# Single swaps in an antibody Fv against an Lrp/AsnC family regulator

The starting design was an antibody Fv modelled against a helical face and the adjoining loops of an Lrp/AsnC family transcriptional regulator from Paracoccaceae. All structures and binding changes described here are computational predictions, not experimental observations.

Target: MQKLEAAGVIDRRVAIVPPERIGLGLTVFVEIVAADHSQDWRDAFAALVAEYREIVEVHRMAGEVDYLLKVVVEDTAAYDSFYLDFTRRLPCRNVTSKFSMERIKATTALPIDTTEP

Starting design: VH: EVQLQESGPSLVKPSQTLSLTCSVTGDSITDDVWSWIRKFPGNKLEYMGYIQFRGETNYHPSLKSRISITRDTSKNQYYLQLNSVTTEDTATYYCARFRYDYWGQGTSVTVSS VL: DIVLTQSPATLSVTPGDSVSLSCRASQSVLSFLHWYQQKSHESPRLLIKYASESASGIPSRFSGSGSGTDFTLSINSVETEDFGMYFCQQTARINPTFGGGTKLEIK

A model of the two together, with the target as the first chain:
């Protein structure tokens, strides 16, 4: 770890806390199909996601789905509030909510070979 | 119930660093995004930058060489530093929650010899 | 940065008049356009968010309309407490920008 930080490979260190231990019992993966592919839409999307603490990851996807969000909230009522607020503000052609039922594996440790010389 | 209050010097000399404090009550600064905005003589408002939930910052490109926004979560305060000020930095400085629904009262800063 | 042009720069009216304030964006901001009131010696007050949504506690005489590049703030039957500066703001980009303002003053 220290060698990778000194070389500028590791940007920062954080503690990993299971969401449910801090009152965040629900993870939802949200698939978004943009209303259009304009730069105006993409820029507004980027600005809007910064407003939501609940959005912990955002990925631009290849294929039919344009973006994938990882949303972490306390329960389904909180998710519904987030969903209604977000979709009211930004036009999307489709938004699909995929609820995580069980977290089987989660790690931020990259699969790097630490045994090489 | 969320309240913000700016504090700091009202007069700063050219080439010095302007340092301002925003004290926040009614919300934790780690739970939201917090901005600095300034209003020039003549009523022009300018976004300066923000500090996010986990301490990441965004700065307006025109200021990025001179600006620093930091925070102290134990005091529930966040800070503006603007280096190498000139008379053109004379303005009323506001702290505001990023959604701009809560603003501080503003603090007037004059840059003068 | 997106330039927001507000017109008119000054609007002189008598209480009871109805007025419309214009904000035009140099590029589309979709509906990410907000309106603020600022009275003398006060901080800005959010009136309308997302082009047409009234902020909490705002009198119904304030309304907003528009999308894309052309936006309007309407004040039906101006009251004496309504005089002051009005600003539009876009948040459709990572760097928000503000309009130059419209001063609403008593005739």
């Amino acid at each position: 770890m220290q060698k990778l930080e000194a070389a500028g490979v590791i940007d920062r260190r954080v503690a990993i806390v299971p969401p449910e231990r801090i009152g965040l019992g629900l993870t939802v993966f949200v698939e978004i199909v943009a209303a259009d592919h304009s730069q105006d839409w993409r820029d507004a999307f980027a600005a809007l996601v910064a407003e939501y603490r609940e959005i912990v990851e955002v990925h631009r996807m290849a294929g039919e789905v344009d973006y994938l969000l990882k949303v972490v909230v306390e329960d389904t009522a909180a998710y519904d509030s987030f969903y209604l607020d977000f979709t009211r503000r930004l036009p999307c052609r489709n938004v699909t909510s995929k609820f995580s039922m069980e977290r089987i594996k989660a790690t931020t440790a990259l699969p790097i070979d630490t045994t090489e010389p | 119930e969320v309240q913000l209050q700016e504090s700091g010097p009202s007069l700063v000399k050219p080439s010095q660093t302007l340092s301002l404090t925003c004290s926040v009550t009614g919300d934790s600064i780690t739970d939201d995004v917090w901005s600095w905005i300034r209003k020039f003589p003549g009523n022009k408002l300018e976004y300066m930058g923000y500090i996010q939930f986990r301490g990441e910052t965004n700065y307006h490109p025109s200021l990025k060489s001179r600006i620093s926004i930091t925070r102290d979560t134990s005091k529930n305060q966040y800070y503006l530093q603007l280096n190498s000020v000139t008379t053109e930095d004379t303005a009323t400085y506001y702290c505001a929650r990023f959604r701009y629904d809560y603003w501080g009262q503003g603090t007037s800063v004059t840059v003068s010899s | 940065d997106i330039v927001l042009t507000q017109s008119p720069a000054t609007l002189s009216v008598t209480p009871g008049d109805s007025v419309s304030l214009s904000c035009r964006a140099s590029q589309s901001v979709l509906s990410f356009l907000h309106w603020y009131q600022q009275k003398s010696h006060e901080s800005p007050r959010l009136l309308i968010k997302y082009a047409s949504e009234s902020a909490s506690g705002i009198p119904s005489r304030f309304s907003g309309s528009g999308s894309g590049t052309d936006f309007t703030l309407s004040i039906n039957s101006v009251e004496t407490e309504d005089f002051g500066m009005y600003f539009c703001q876009q948040t459709a980009r990572i760097n928000p920008t503000f309009g130059g303002g419209t001063k609403l003053e008593i005739k």

Residues are numbered sequentially along each chain, not by an antibody scheme. Light-chain F32 lay against target A44, L48, R89 and L90, while light-chain Y50, S28, A92 and R93 engaged the helix running from target D40 to E51. Light-chain E53 paired with target R88, and light-chain K49 sat near the like-charged target R89. Heavy-chain D31 formed a salt bridge with target R53, heavy-chain F53 rested on target Y52 and R53, and heavy-chain F98 met target E51.

Each variant carried one swap and was compared with the baseline, the best design up to that point.

## Light-chain Y50→K

Y50→K in CDR-L2 was predicted to be harmful. The tyrosine had hydrogen-bonded to target E51 and leaned against target R89. The variant could not be placed reliably, but lysine probably sacrificed the ring contact and brought positive charge close to R89.

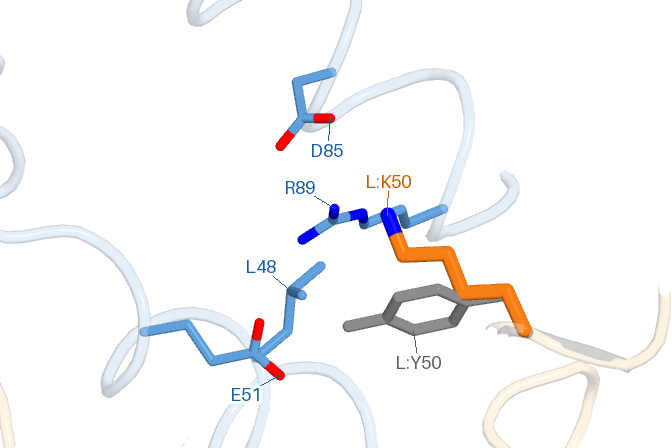
Light-chain Y50→K overlaid on the earlier pose near target L48, E51, D85 and R89, with the old side chain gray, the new one orange and target residues blue. Each close-up shows one of several predicted models, with close polar atoms joined by dashes; the text counts only contacts that most of the models share.

## Light-chain S28→F

The prediction for S28→F in CDR-L1 was harmful. Serine had fitted against target D40, and the variant's position was uncertain. A bulky, nonpolar ring may be a poor neighbour for that carboxylate.

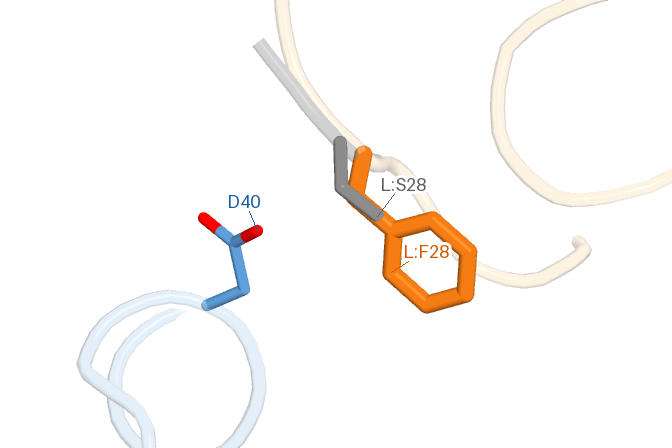
Light-chain S28→F beside target D40.

## Light-chain R93→H

R93→H in CDR-L3 was predicted to be harmful. Arginine had formed salt bridges with target D40 and D43 and lain against D43. No dependable pose emerged with histidine, whose rigid ring may fit poorly along this helix.

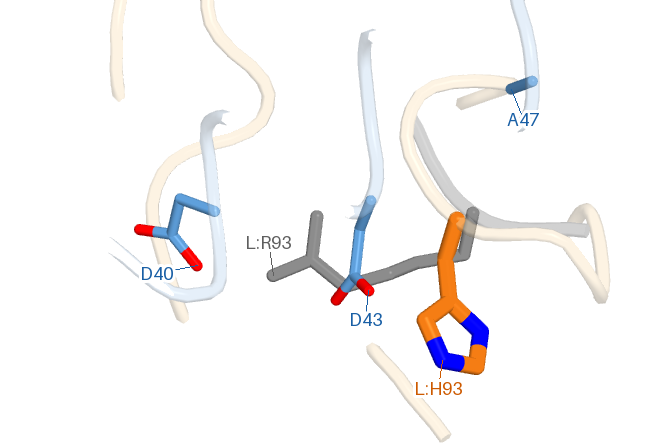
Light-chain R93→H with target D40, D43 and A47.

## Light-chain L30→V

Shortening the side chain with L30→V in CDR-L1 was predicted to be harmful. Leucine had only grazed target D40, W41, A44 and L90, and the variant's placement was unresolved. Leucine may have filled space or supported its loop, although such faint contacts do not settle the cause.

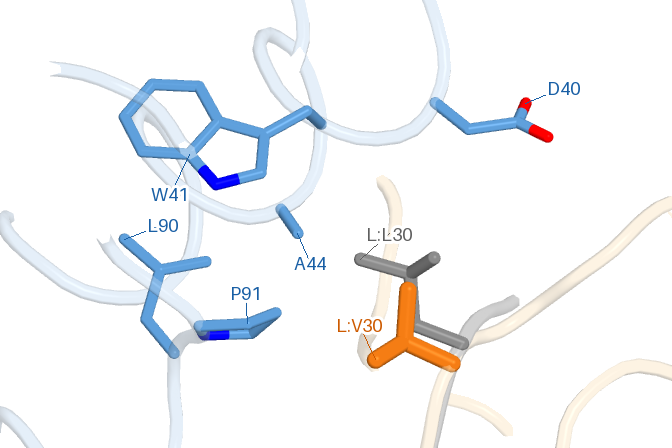
Light-chain L30→V near target D40, W41, A44, L90 and P91.

## Heavy-chain R54→M

R54→M in CDR-H2 came out as harmful in the prediction. Arginine had made only marginal contact with target R12, and the variant had no trustworthy pose. Removing a positive charge near another arginine might seem favorable, so the contacts leave this result unexplained.

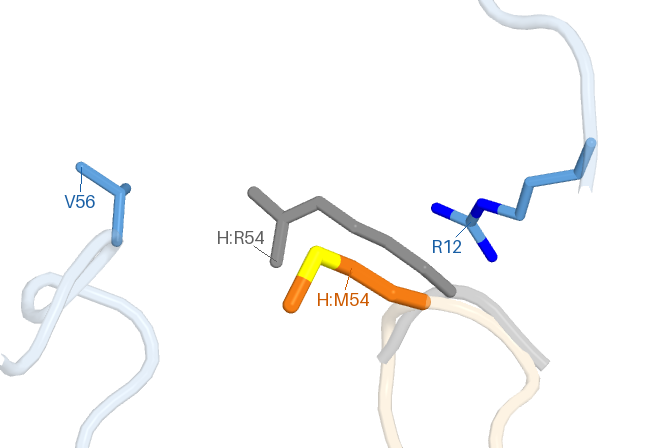
Heavy-chain R54→M overlaid on the earlier pose near target R12 and V56.

## Heavy-chain R99→L

R99→L in CDR-H3 was predicted to be harmful. Arginine had just brushed target E51, and the variant's binding mode was unclear. Leucine offers neither charge nor a side-chain hydrogen bond, which plausibly matters beside a glutamate.

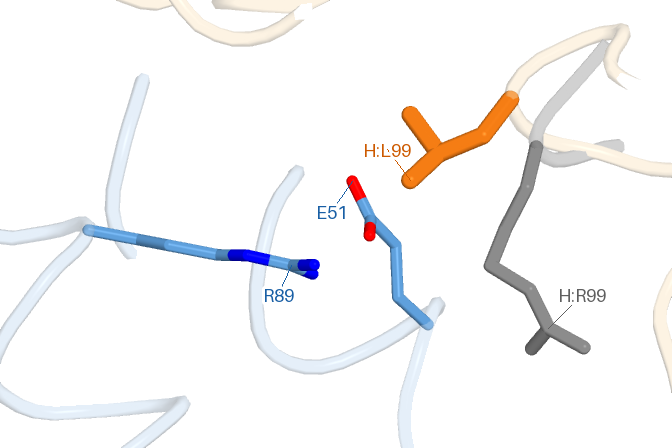
Heavy-chain R99→L overlaid on the earlier pose near target E51 and R89.

## Heavy-chain Q52→V

The model predicted Q52→V in CDR-H2 to be harmful. Glutamine had scarcely reached target A50, and the variant did not settle into a reliable pose. So light a contact does not account for the loss.

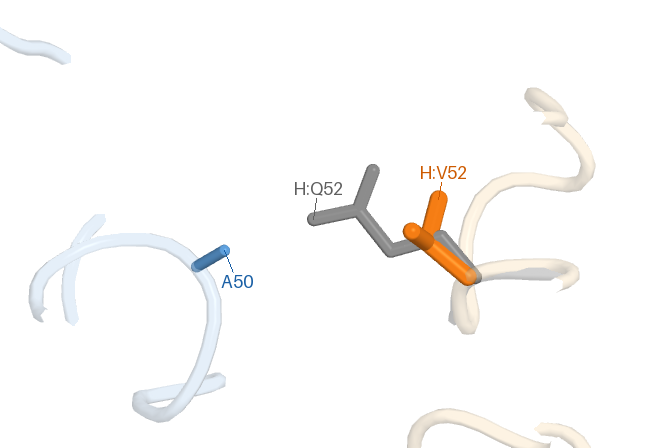
Heavy-chain Q52→V overlaid on the earlier pose near target A50.

## Light-chain E53→W

E53→W in CDR-L2 was predicted to be harmful. Glutamate had formed a salt bridge with target R88, which tryptophan cannot do. The new contacts were uncertain, but losing an acid beside target R88 and R89 is a likely cause.

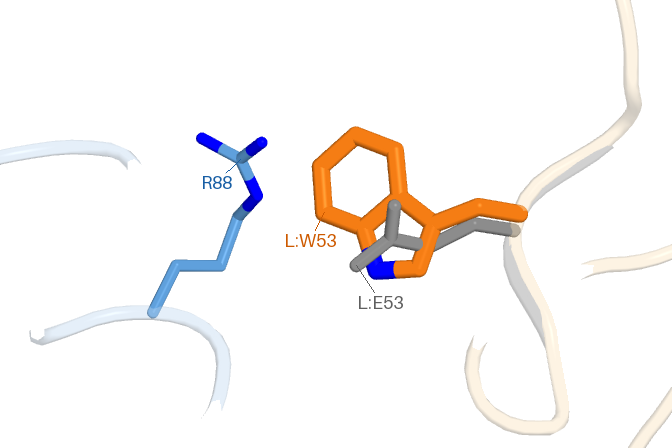
Light-chain E53→W overlaid on the earlier pose near target R88.

## Light-chain Q27→Y

A harmful effect was predicted for Q27→Y in CDR-L1. Glutamine had no persistent contact with the target, and the variant could not be positioned with confidence. The contacts therefore offer no explanation.

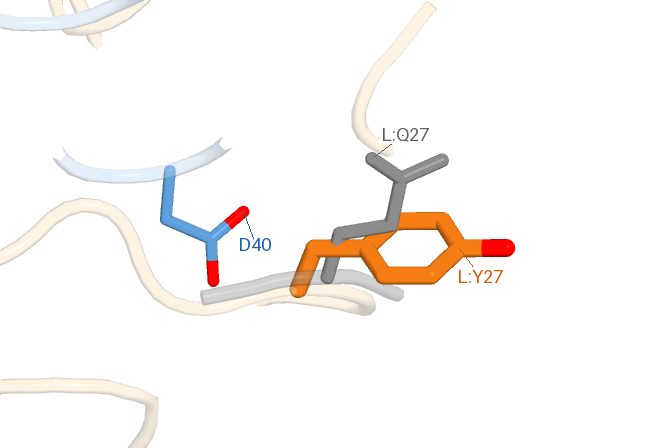
Light-chain Q27→Y near target D40.

## Light-chain Y50→R

Y50→R was predicted to be harmful, and it too left the pose uncertain. Like lysine, arginine could in principle pair with target E51, but it would also approach target R89. Together, the two variants suggest that a neutral ring with a hydroxyl suits this spot between opposite charges better than a cation does.

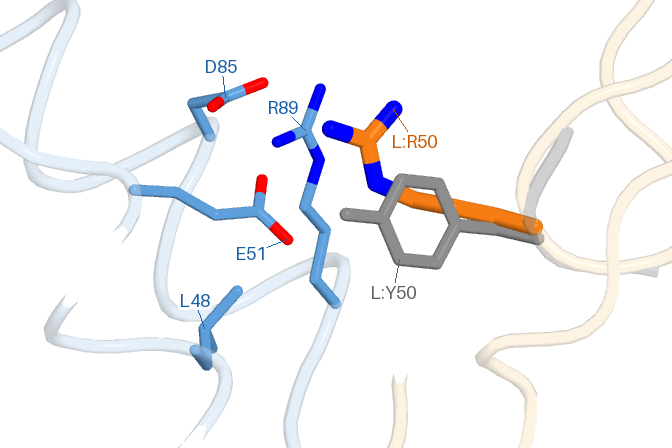
Light-chain Y50→R overlaid on the earlier pose near target L48, E51, D85 and R89.

## Light-chain R93→N

R93→N was predicted to be helpful and became the baseline. Asparagine gave up the salt bridges with target D40 and D43 but still lay against D43, and light-chain Q27 gained a hydrogen bond to D40. The salt bridges were thus dispensable in the model, and a compact amide may fit this helix better than arginine or histidine.

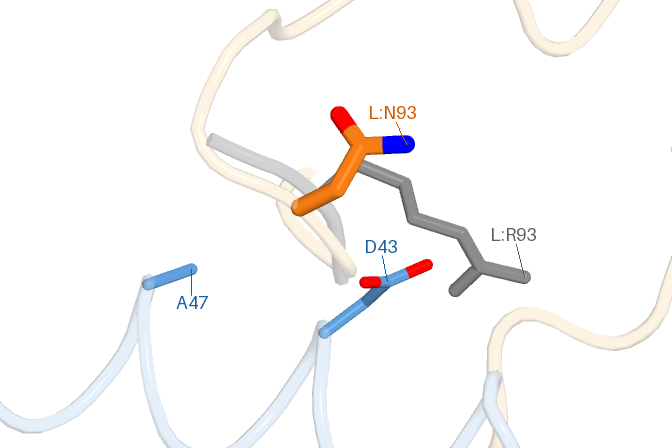
Light-chain R93→N near target D43 and A47, with the old binder overlaid on the new pose.

## Light-chain N93→F

N93→F was predicted to be very harmful, so asparagine stayed. Its fit against target D43 gave way to a complex that could not be modelled reliably. Taken with histidine, this suggests that rings are poorly accommodated here, and a nonpolar one has little to offer the nearby acids.

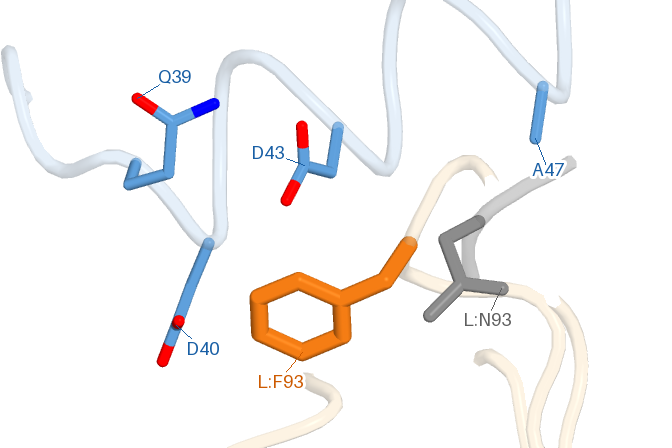
Light-chain N93→F with target Q39, D40, D43 and A47.

## Heavy-chain F98→R

The prediction for F98→R in CDR-H3 was helpful, and the swap joined light-chain N93 in the baseline. Phenylalanine had merely rested against target E51, whereas arginine formed a salt bridge with it. Matching the glutamate's charge probably accounted for the gain.

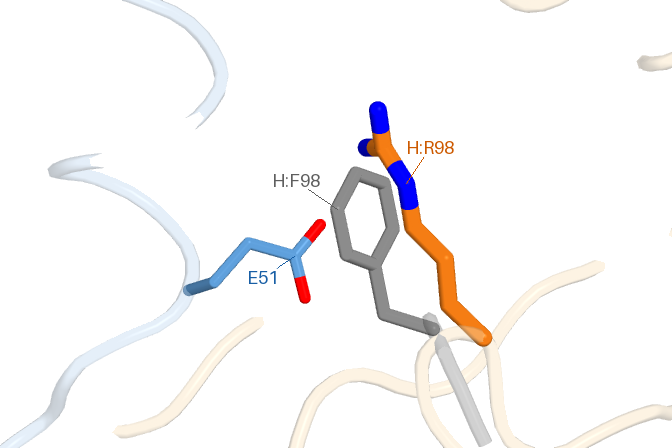
Heavy-chain F98→R beside target E51.

## Heavy-chain R54→Y

R54→Y was predicted to be harmless but no improvement, and it was not carried forward. In this baseline, arginine sat near the like-charged target R12, which tyrosine only skimmed. Neither this swap nor methionine, tried on an earlier baseline, showed a benefit from removing the charge.

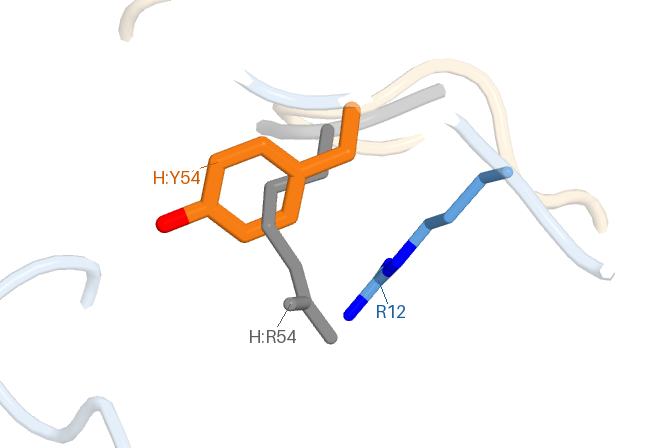
Heavy-chain R54→Y near target R12.

## Heavy-chain R99→G

R99→G was predicted to be harmful. Arginine by now donated a hydrogen bond to the backbone of target E51, whereas glycine made no lasting target contact. As with leucine, the result points to a need for a long, polar side chain that can reach E51.

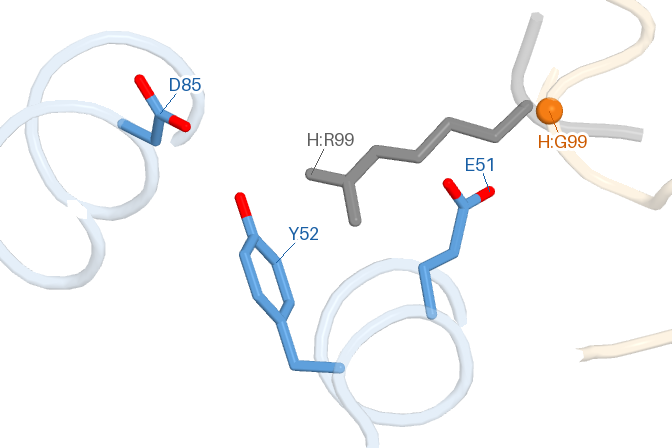
Heavy-chain R99→G with target E51, Y52 and D85.

## Heavy-chain Y50→F

Y50→F in CDR-H2 was predicted to be harmless, and the baseline was unchanged. Tyrosine had made a glancing contact with target A50, and phenylalanine had no consistent contact. This hydroxyl apparently contributed little.

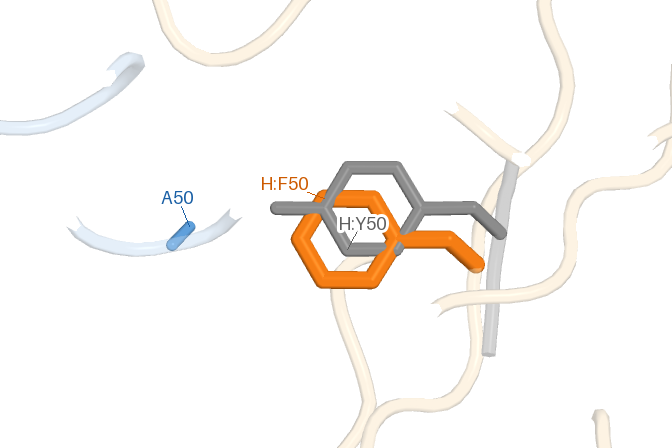
Heavy-chain Y50→F near target A50.

## Light-chain A92→G

A92→G in CDR-L3 was predicted to be helpful and was kept. The backbone-to-backbone hydrogen bond with target A44 survived, and light-chain S28 regained the contact with target D40 that it had in the starting design. Removing the methyl group may have let the loop settle more comfortably against the helix.

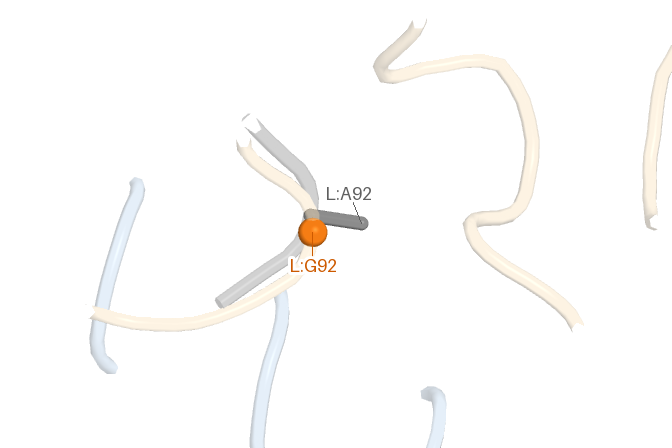
Light-chain A92→G, with no target residue close enough to be drawn.

## The final design

The best design combined light-chain R93→N and A92→G with heavy-chain F98→R. It was predicted to be a large improvement on the start, although confidence in its interface was only moderate.

Final design: VH: EVQLQESGPSLVKPSQTLSLTCSVTGDSITDDVWSWIRKFPGNKLEYMGYIQFRGETNYHPSLKSRISITRDTSKNQYYLQLNSVTTEDTATYYCARRRYDYWGQGTSVTVSS VL: DIVLTQSPATLSVTPGDSVSLSCRASQSVLSFLHWYQQKSHESPRLLIKYASESASGIPSRFSGSGSGTDFTLSINSVETEDFGMYFCQQTGNINPTFGGGTKLEIK

Several contacts shifted in this model. Heavy-chain R99 held both a salt bridge and a backbone hydrogen bond with target E51, while the bridge from heavy-chain R98 and the hydrogen bond from light-chain Q27 were no longer evident. Light-chain E53 paired with target R89 instead of R88, and heavy-chain E56 paired with target R12.

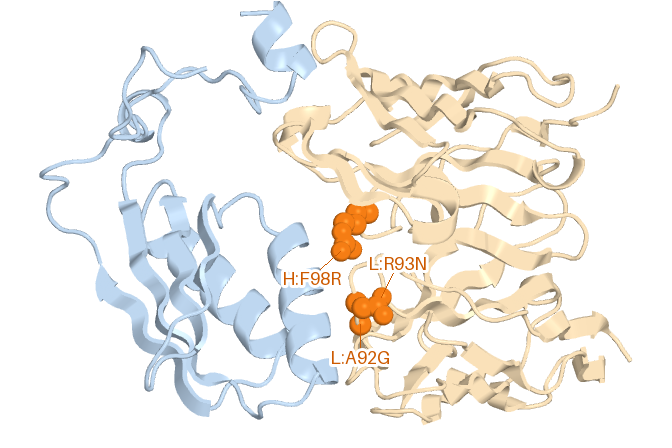
The whole final complex, with the target pale blue, the binder pale orange and side chains that differ from the start shown as orange spheres.

## What the target wants from a binder

The predictions favored arginines at heavy-chain 98 and 99 near target E51, tyrosine at light-chain 50 between target E51 and R89, and an acid at light-chain 53 facing target R88 and R89. Along the helix bearing target D40, D43 and A44, they favored small residues: serine, glycine and asparagine at light-chain 28, 92 and 93.

Other modelled contacts were never varied. Light-chain F32 covered target A44, L48, R89 and L90, heavy-chain F53 lay against target E51, Y52 and R53, and heavy-chain D31 and E56 supplied acids for target R53 and R12.

The predictions disfavored rings at light-chain 28 and 93, cations at light-chain 50, tryptophan at light-chain 53, and leucine or glycine at heavy-chain 99. They also favored keeping light-chain Q27 and L30 and heavy-chain Q52, where swaps were harmful even though the original contacts were faint or absent.